User: This site poses a mixed chemical problem: a greasy patch of strand and helix residues lies beside a loop with exposed backbone, and positive charges are scattered around both. A binder has to satisfy all three at once. The target is a DUF1697 domain-containing protein from Micrococcales, and the sequence may be one domain of it.
Target: MPVWIGFLRAVNVGKRQVRMASLRTLLEADGYEDVETHIQSGNLKVRSSTRSAAKVEADLRRAISAEFGFDVPVVVRTPAQLRTLADEAEALDSPIAADAKRYVTFMTGDLDPEGVAALHEWDVATEGARVVGNDVVLFLSDGVQAAKLSNTRIEKLTGAVGTARNITVVRALAEKWGG
The binder is a 94-residue minibinder, and its helices 1 and 2 supply most of the contacts.
Starting binder: SSKIAKSLKELLKNILKFLPEEEYDEEERDEVLEEFFIEFYFNLPEDVTDEQLKKIRKIFKKVASFVNKGEFEELEKFIDSLDDEEFKEFFEDQ

A model of the two together, with the target as the first chain:
């Protein structure tokens, strides 16, 4: 059965609480195998006989939303996709300061090509973006608190839903669950 | 608005709830903390003011200091202090 790496959007930052132990129990009861989670921001690994990323995303979103009582968007990647993304995101030349911090916004759905162009042409001295595969690598020199390229802004530009992680978390997940 | 203040307090309560968990080493604790901050900042309304952002940043610096020092009782007291009228009014549109 294929392995899927899932990223939950916006859990545990407000009233939308998802306890990781409850999440694991739900997924095991729903027939997913080899269920693991990593930290409270909602990073998960499952095995499923489903071979479509879009179907796995929809199935996870449906099951999790029904269990916890609010909508939880989910983005999935394969272990190989996660490893490639981690490697490529780290290898990119920064479009701003060389020591800018890096973040990955994992996107579900196709990215509007005009939105991708807008991200690449983003003209702010303290932040930049590059699309790698179907994900956005964000470079910030003034921290996330100053960023104009929020999840909401990236979603407006690209027409897709996204959730962000620090590059160090992405690397840790690639080492733990990557292909 | 008051939604920002409410959301901020909810975030800080979740940090207090999840960060003392014994399974995290120091690096994982820092990662969890930053992931909470990322999700909060990246989902703020677009009309948030620079002054509101500055206040949020000061709060997060203080929270990070408590967490790094393992001062979770002090963090809880700090979070409880954020119920006052001055804090709530700061995030309301007037």
């Amino acid at each position: 059965m294929p392995v899927w790496i899932g990223f939950l959007r916006a859990v545990n930052v407000g009233k939308r609480q998802v306890r990781m132990a409850s999440l694991r129990t739900l997924l095991e009861a729903d027939g997913y195998e080899d269920v693991e989670t990593h930290i409270q921001s909602g990073n998960l690994k499952v095995r499923s006989s489903t071979r479509s990323a879009a179907k796995v995303e929809a199935d996870l979103r449906r099951a999790i939303s029904a269990e916890f009582g609010f909508d939880v968007p989910v983005v999935v990647r394969t272990p190989a996709q996660l490893r490639t993304l981690a490697d490529e995101a780290e290898a990119l030349d920064s479009p701003i300061a060389a020591d800018a911090k890096r973040y990955v916004t994992f996107m579900t759905g196709d990215l509007d090509p005009e939105g991708v162009a807008a991200l690449h042409e983003w003209d702010v001295a303290t932040e930049g973006a590059r699309v790698v595969g179907n994900d956005v690598v964000l470079f910030l020199s003034d921290g996330v608190q100053a960023a104009k390229l929020s999840n909401t802004r990236i979603e407006k530009l690209t027409g897709a839903v996204g959730t962000a992680r620090n590059i160090t978390v992405v690397r840790a997940l690639a080492e733990k669950w990557g292909g | 608005s008051s939604k920002i203040a409410k959301s901020l307090k909810e975030l800080l309560k979740n940090i207090l709830k999840f960060l003392p968990e014994e399974e995290y080493d120091e690096e994982e604790r820092d990662e969890v903390l930053e992931e909470f901050f990322i999700e909060f900042y990246f989902n703020l309304p677009e009309d948030v003011t620079d002054e509101q952002l500055k206040k949020i940043r000061k709060i997060f610096k203080k929270v990070a200091s408590f967490v790094n020092k393992g001062e979770f009782e002090e963090l809880e007291k700090f979070i409880d202090s954020l119920d006052d009228e001055e804090f709530k009014e700061f995030f309301e549109d007037q």
How should I read the outcomes?

Expert: As predictions: the structures and the binding effects here are all computed, and none is measured. The starting binder is the best design so far until an edit displaces it.

User: First step: Phe42→Tyr in helix 2, with Glu46→Phe in the loop after it?

Expert: A large predicted loss, so the start stays. Phe42 sits among the target's Leu138, Leu140, Val144 and Ala164, while Glu46 forms salt bridges with its Arg153 and Lys156. The variant has no reliable modelled pose, so its new contacts can't be read. Probably the added hydroxyl suits the greasy pocket poorly, and Phe46 gives up a useful charge.

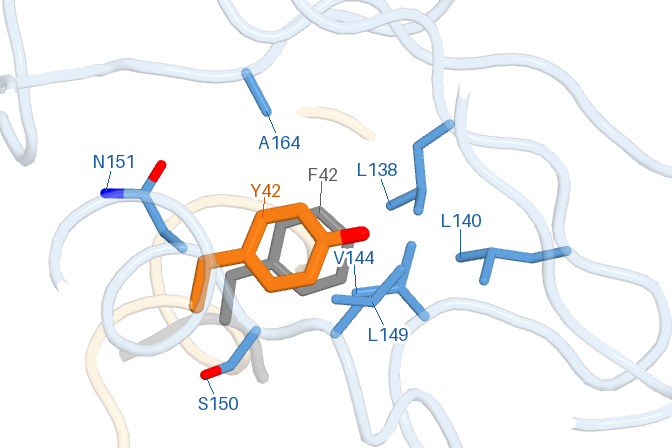
Phe42→Tyr, with the old side chain gray, the new one orange and the target's residues, including Leu138, Leu140, Val144 and Ala164, blue. The close-ups each come from a single predicted structure, whose polar contacts are dashed; the text follows the consensus of the predictions, so the two can differ.

User: What about Leu11→Tyr in helix 1 and Glu39→Ser in helix 2?

Expert: Predicted affinity falls, and the best design so far is unchanged. Leu11 rests against the target's Val13. Glu39 also touches Val13, hydrogen-bonds to Thr163 and pairs with Arg165. The new arrangement is too uncertain to interpret, but serine has no charge to offer Arg165, a likely part of the loss.

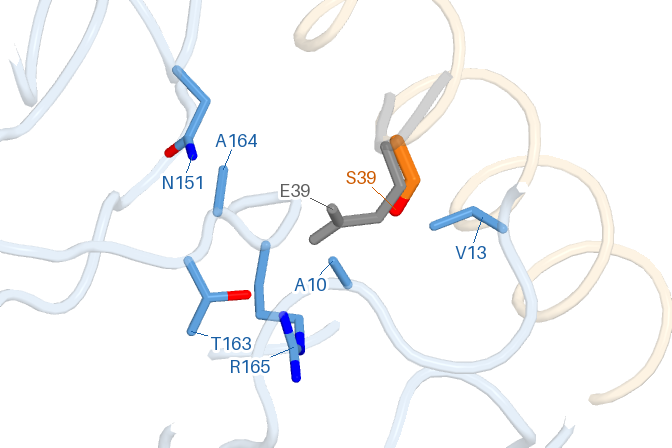
Glu39→Ser beside the target's Val13, Thr163 and Arg165.

User: Next, Asn14→Gln in helix 1, with Glu31→Met and Glu39→Ala in helix 2?

Expert: The calculation disfavors this trio, and it is dropped. Asn14 hydrogen-bonds to the target's Gln17 and to the backbone of Asn12 and Gly14; Glu31 lies on Val169. No trustworthy pose shows what replaces these contacts. Ala39, like Ser39, removes the negative charge near Arg165, which may contribute.

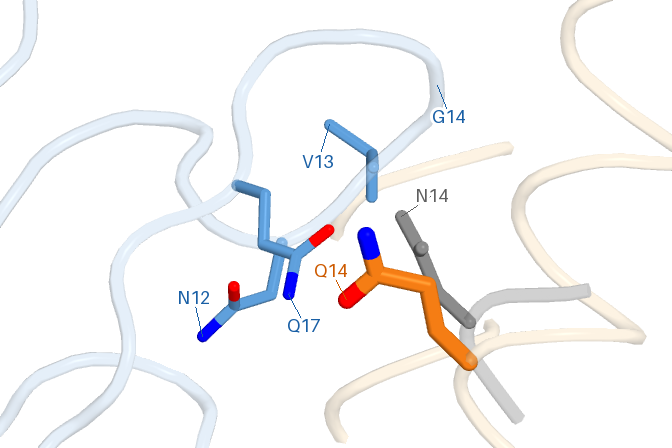
Asn14→Gln near the target's Asn12, Val13, Gly14 and Gln17.

User: And Lys6→Tyr in helix 1, Tyr24→Phe in the following loop and Phe36→Lys in helix 2?

Expert: Less likely to bind, by the model, so nothing carries forward. Lys6 starts near the target's like-charged Lys15, Tyr24 contacts Ile39 and Gln40, and Phe36 covers Asn12 and Val13. The variant's contacts are unresolved. One plausible cost is a full charge at 36, where an aromatic ring had been.

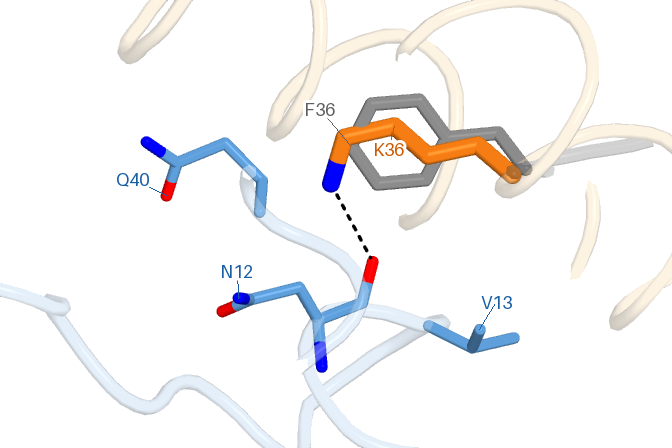
Phe36→Lys near the target's Asn12, Val13 and Gln40.

User: Suppose Glu10→Tyr in helix 1 joins Phe42→Asp and Asn43→Val in helix 2?

Expert: Predicted affinity drops by a large margin, and the start remains the best design so far. Glu10 lies along the target's Gly14 and Lys15, and Asn43 hydrogen-bonds to Arg9. Without a dependable pose the shares can't be separated, though a negative charge in Phe42's greasy pocket is a likely problem.

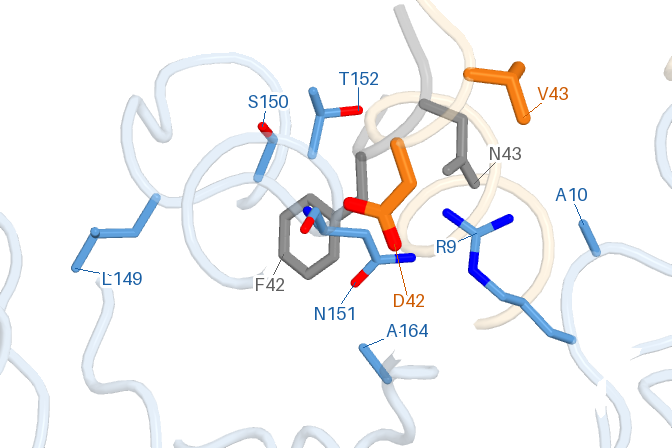
Phe42→Asp and Asn43→Val, laid onto the earlier design's pose, near the target's Arg9, Asn151 and Ala164.

User: Lys17→Ser in helix 1, with Glu34→Thr and Ile38→Val in helix 2?

Expert: Another large predicted loss; the edits are set aside. Lys17 hydrogen-bonds to the target's Gln17 but sits near like-charged Arg19. Glu34 hydrogen-bonds to Tyr103 and Asn166, and Ile38 packs against both of those and Ala164. The replacement contacts are unclear. Thr34 and Val38 are both smaller, so they may fill this area less well.

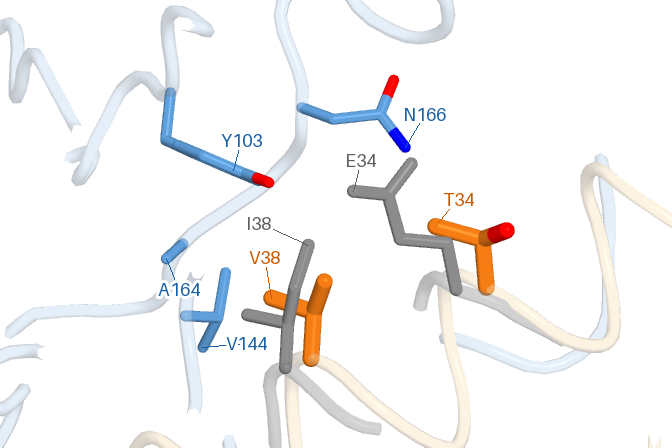
Ile38→Val and Glu34→Thr around the target's Tyr103, Val144, Ala164 and Asn166.

User: Then Tyr41→Gln in helix 2 and Arg57→Asn in helix 3?

Expert: Predicted affinity is essentially unchanged, so the best design so far stays. Gln41 still covers the target's Val144 and Gln145 and adds a hydrogen bond to the backbone of Gln145. Asn57 keeps touching Gln145 and hydrogen-bonds to it. Elsewhere, Phe36 loses Val13. These polar replacements seem tolerable at the rim.

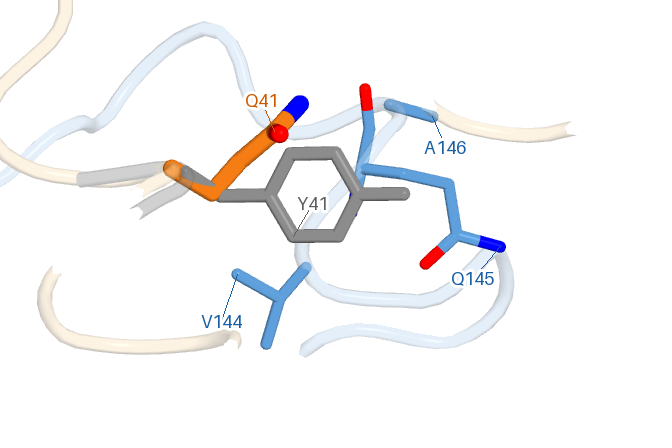
Tyr41→Gln beside the target's Val144, Gln145 and Ala146.

User: Phe36→Glu and Ile38→Phe, both in helix 2?

Expert: Strongly disfavored by the calculation, and not kept. Phe36 had covered the target's Asn12 and Val13, and Ile38 had packed on Tyr103, Ala164 and Asn166. The new pose is not defined well enough to compare. Glu36 again puts a charge where the ring was, while Phe38 may be too bulky for its neighbors.

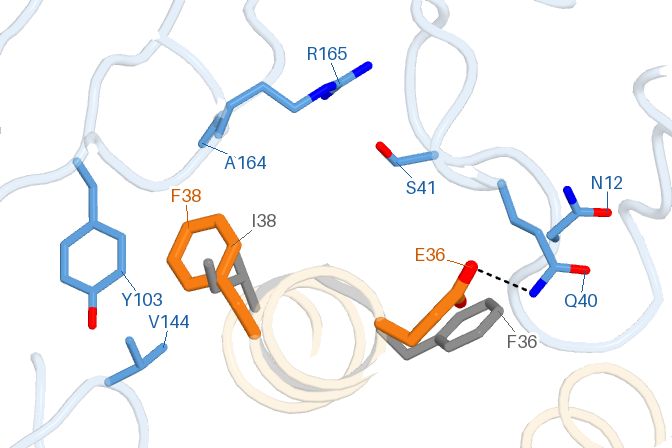
Ile38→Phe and Phe36→Glu near the target's Asn12, Tyr103, Val144 and Ala164.

User: Glu10→Met and Asn14→Gly in helix 1, plus Tyr41→Met in helix 2?

Expert: A predicted loss, which leaves the best design so far in place. Here the contacts are readable: Met10 still lies on the target's Gly14 and Lys15, and Met41 still covers Val144 and Gln145. Gly14 of the binder, however, has no side chain to replace Asn14's hydrogen bonds and keeps only a faint touch on the target's Gln17. That is the clearest local deficit.

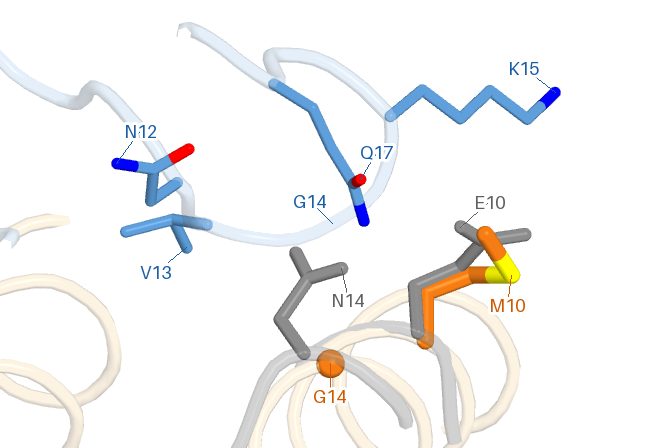
Glu10→Met and Asn14→Gly beside the target's Asn12, Gly14, Lys15 and Gln17.

User: Glu34→Ile and Glu35→Asp, neighbors in helix 2?

Expert: Predicted affinity is lower, and both are discarded. Glu34 had hydrogen-bonded to the target's Tyr103 and Asn166; Glu35 had paired with Arg165 and reached Ser41, Val169 and the backbone of Asn166. No firm pose follows the change. Ile34 can't hydrogen-bond through its side chain, and the shorter Asp35 may not reach as far.

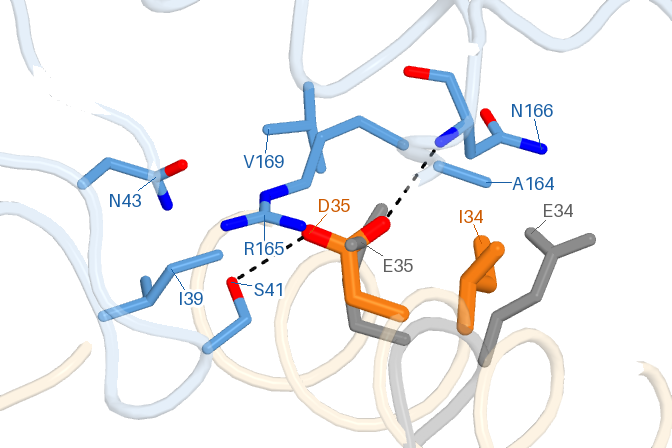
Glu35→Asp and Glu34→Ile near the target's Ser41, Arg165, Asn166 and Val169.

User: Phe18→Asn in helix 1 with Phe42→His in helix 2?

Expert: Much less likely to bind, by the model, so the start holds. Phe18 contacts the target's Asn12 and Gln40. The resulting interface can't be read with confidence, but His42 is more polar than phenylalanine, a probable handicap in that greasy pocket.

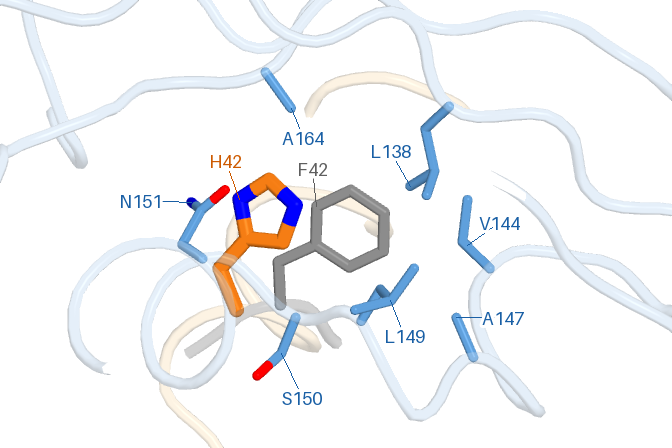
Phe42→His, laid onto the earlier design's pose, among the target's Leu138, Val144, Ala147 and Ala164.

User: Glu35→Gln, Phe36→Gln and Glu39→Asp, all in helix 2?

Expert: This is a predicted gain, and all three edits carry forward. Gln35 loses the salt bridge with the target's Arg165 but still packs there and hydrogen-bonds to the backbone of Ala164. Gln36 trades ring contacts for a hydrogen bond to the backbone of Asn12, and Asp39 touches Ala10 and Val13. Uncharged, polar Gln36 may suit the exposed loop, but the trio's effects can't be divided.

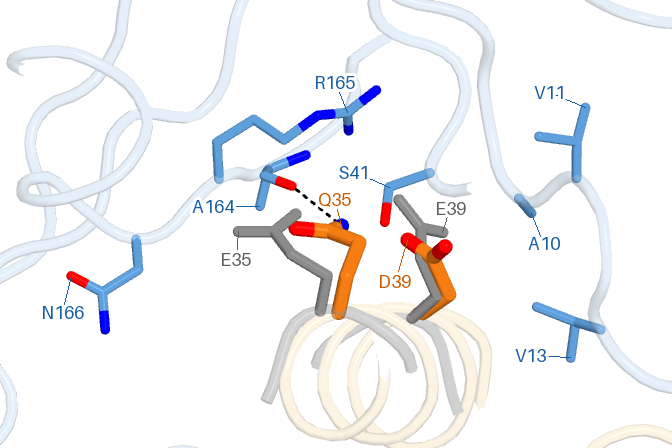
Glu35→Gln and Glu39→Asp near the target's Ala10, Val13, Ala164 and Arg165.

User: On that new best, Asn43→Asp in helix 2 and Arg57→His in helix 3?

Expert: Predicted affinity rises again, and this pair joins the best design so far. Asn43 hydrogen-bonds to the target's Arg9 and Asn151; Asp43 forms a salt bridge with Arg9. His57 keeps Arg57's contact with Gln145. Opposite charges at 43 offer a likely reason, though the edits were not tested apart.

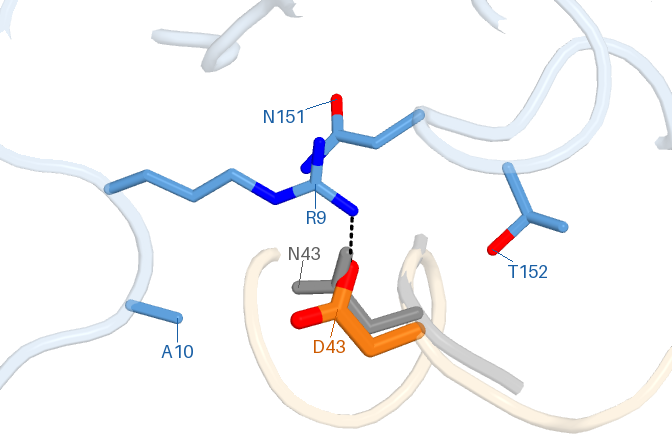
Asn43→Asp beside the target's Arg9, Ala10, Asn151 and Thr152.

User: Now Leu11→Tyr in helix 1 and Glu28→Leu in helix 2?

Expert: A steep predicted loss, so neither is retained. Tyr11 still touches the target's Val13, but Leu28 loses Glu28's contact with Ile39. Phe18 and Glu34 even gain contacts, while Glu10 and Tyr24 lose some. These changes don't account for so large a drop.

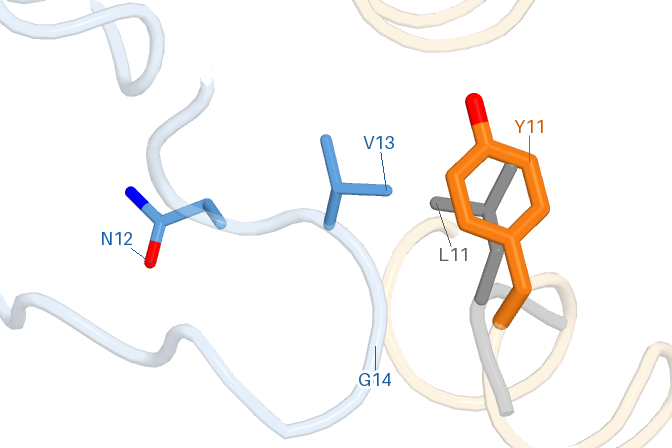
Leu11→Tyr near the target's Asn12, Val13 and Gly14.

User: Phe18→Asn in helix 1 with Tyr24→Asp in the loop?

Expert: The model sees no real difference, and the best design so far is kept. Asn18 swaps packing on the target's Arg19 for contact with Asn12 and hydrogen bonds to Gln17 and the backbone of Asn12. Asp24 loses Tyr24's contacts with Ile39 and Gln40. Gains and losses may roughly offset.

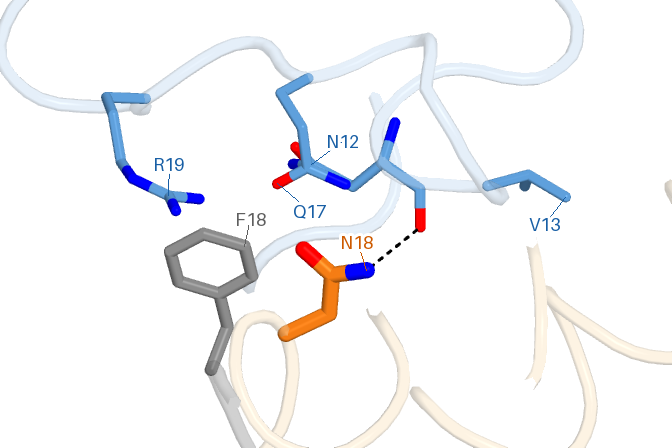
Phe18→Asn, with the old binder laid onto the new pose, near the target's Asn12, Gln17 and Arg19.

User: Leu11→Thr in helix 1 and Leu53→Lys in helix 3?

Expert: The calculation favors this pair, which becomes the best design so far. Thr11 gives up packing on the target's Val13 but hydrogen-bonds to the backbone of Gly14. Lys53 packs on Gln145 and hydrogen-bonds to the backbone of Ala147, despite like-charged Lys148 nearby. The new polar contacts plausibly help, but neither edit can claim the gain alone.

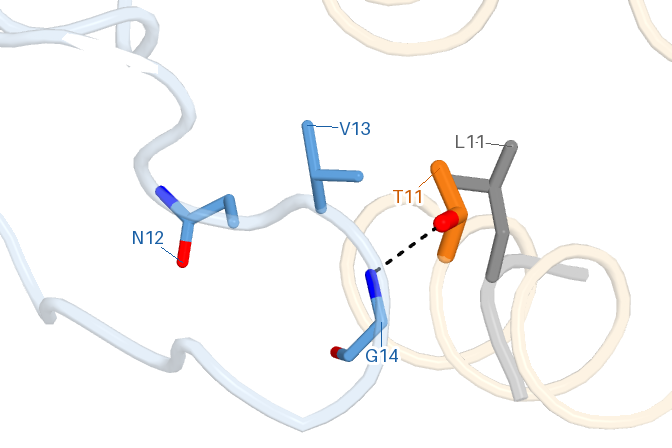
Leu11→Thr beside the target's Asn12, Val13 and Gly14.

User: Ser7→Asp and Glu10→Asp, both in helix 1?

Expert: Predicted affinity holds about level, so there is no replacement. Asp7 now packs on the target's Gly14, which Ser7 only grazed, and Asp10 keeps Glu10's contact there. With so little changed at the interface, a flat result is unsurprising.

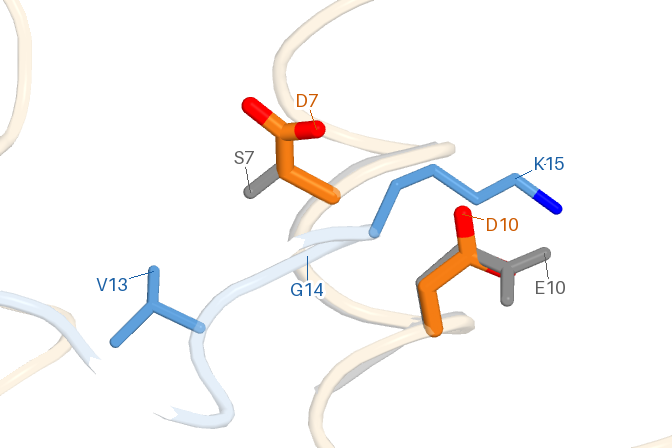
Glu10→Asp and Ser7→Asp near the target's Val13, Gly14 and Lys15.

User: Val32→Ile in helix 2 with Lys54→Gln in helix 3?

Expert: No meaningful predicted change, and the best design so far stands. Ile32 packs on the target's Ile39 and Gln40 just as Val32 does, and position 54 has no steady target contact either way. Both swaps at 32 and 54 leave the local chemistry largely intact.

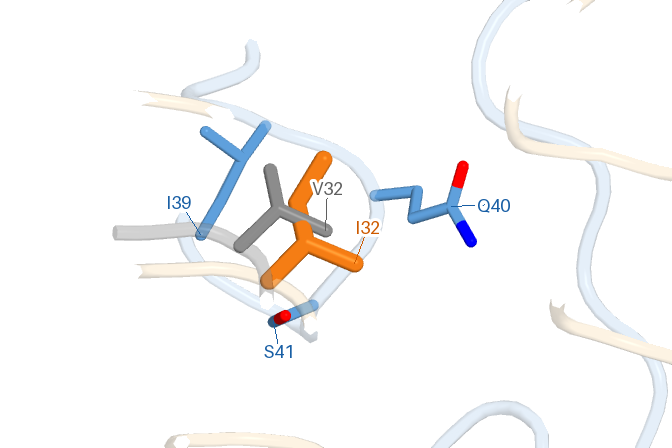
Val32→Ile beside the target's Ile39, Gln40 and Ser41.

User: Which design finishes on top?

Expert: The one reached with Leu11→Thr and Leu53→Lys. It also carries Glu35→Gln, Phe36→Gln, Glu39→Asp, Asn43→Asp and Arg57→His, and its predicted affinity is far higher than the start's.
Final binder: SSKIAKSLKETLKNILKFLPEEEYDEEERDEVLEQQFIDFYFDLPEDVTDEQKKKIHKIFKKVASFVNKGEFEELEKFIDSLDDEEFKEFFEDQ

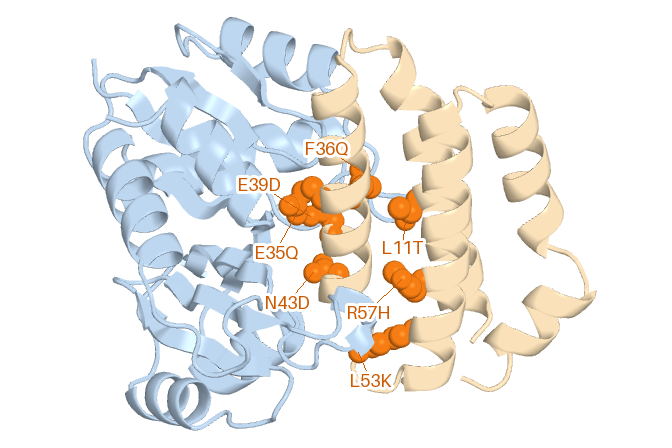
The whole final complex, with the target pale blue, the binder pale orange and the side chains that differ from the start as orange spheres.

User: So what does this target want from a binder?

Expert: The predictions favor a greasy anchor in helix 2. Phe42 fills the pocket around the target's Leu138, Val144 and Ala164, and every step replacing it with Tyr, Asp or His brings a large predicted loss, always alongside other edits. Ile38 is best left alone on similar evidence: steps with Val or Phe there also fare badly.

Along the target's loop, compact polar side chains look suitable. Keep Asn14, since steps with Gln or Gly lose. Thr11 and Gln36 belong to favored combinations, whereas Tyr11 and a charged Lys36 or Glu36 appear only in disfavored ones.

Negative side chains suit the basic spots: Asp43 near Arg9, and Glu46 near Arg153 and Lys156. Asp39 is also in a favored set, while Ser39 and Ala39 are not. At 35, Gln does well in company, so a charge there seems unnecessary.

The edges are more forgiving: Gln41, Asn57, Asp10 and Ile32 all appear in steps with little predicted change. Avoid polar groups in the Phe42 pocket, and avoid stripping hydrogen-bonding groups from the loop-facing side. Because most edits came together, these are leads to test singly, not settled rules.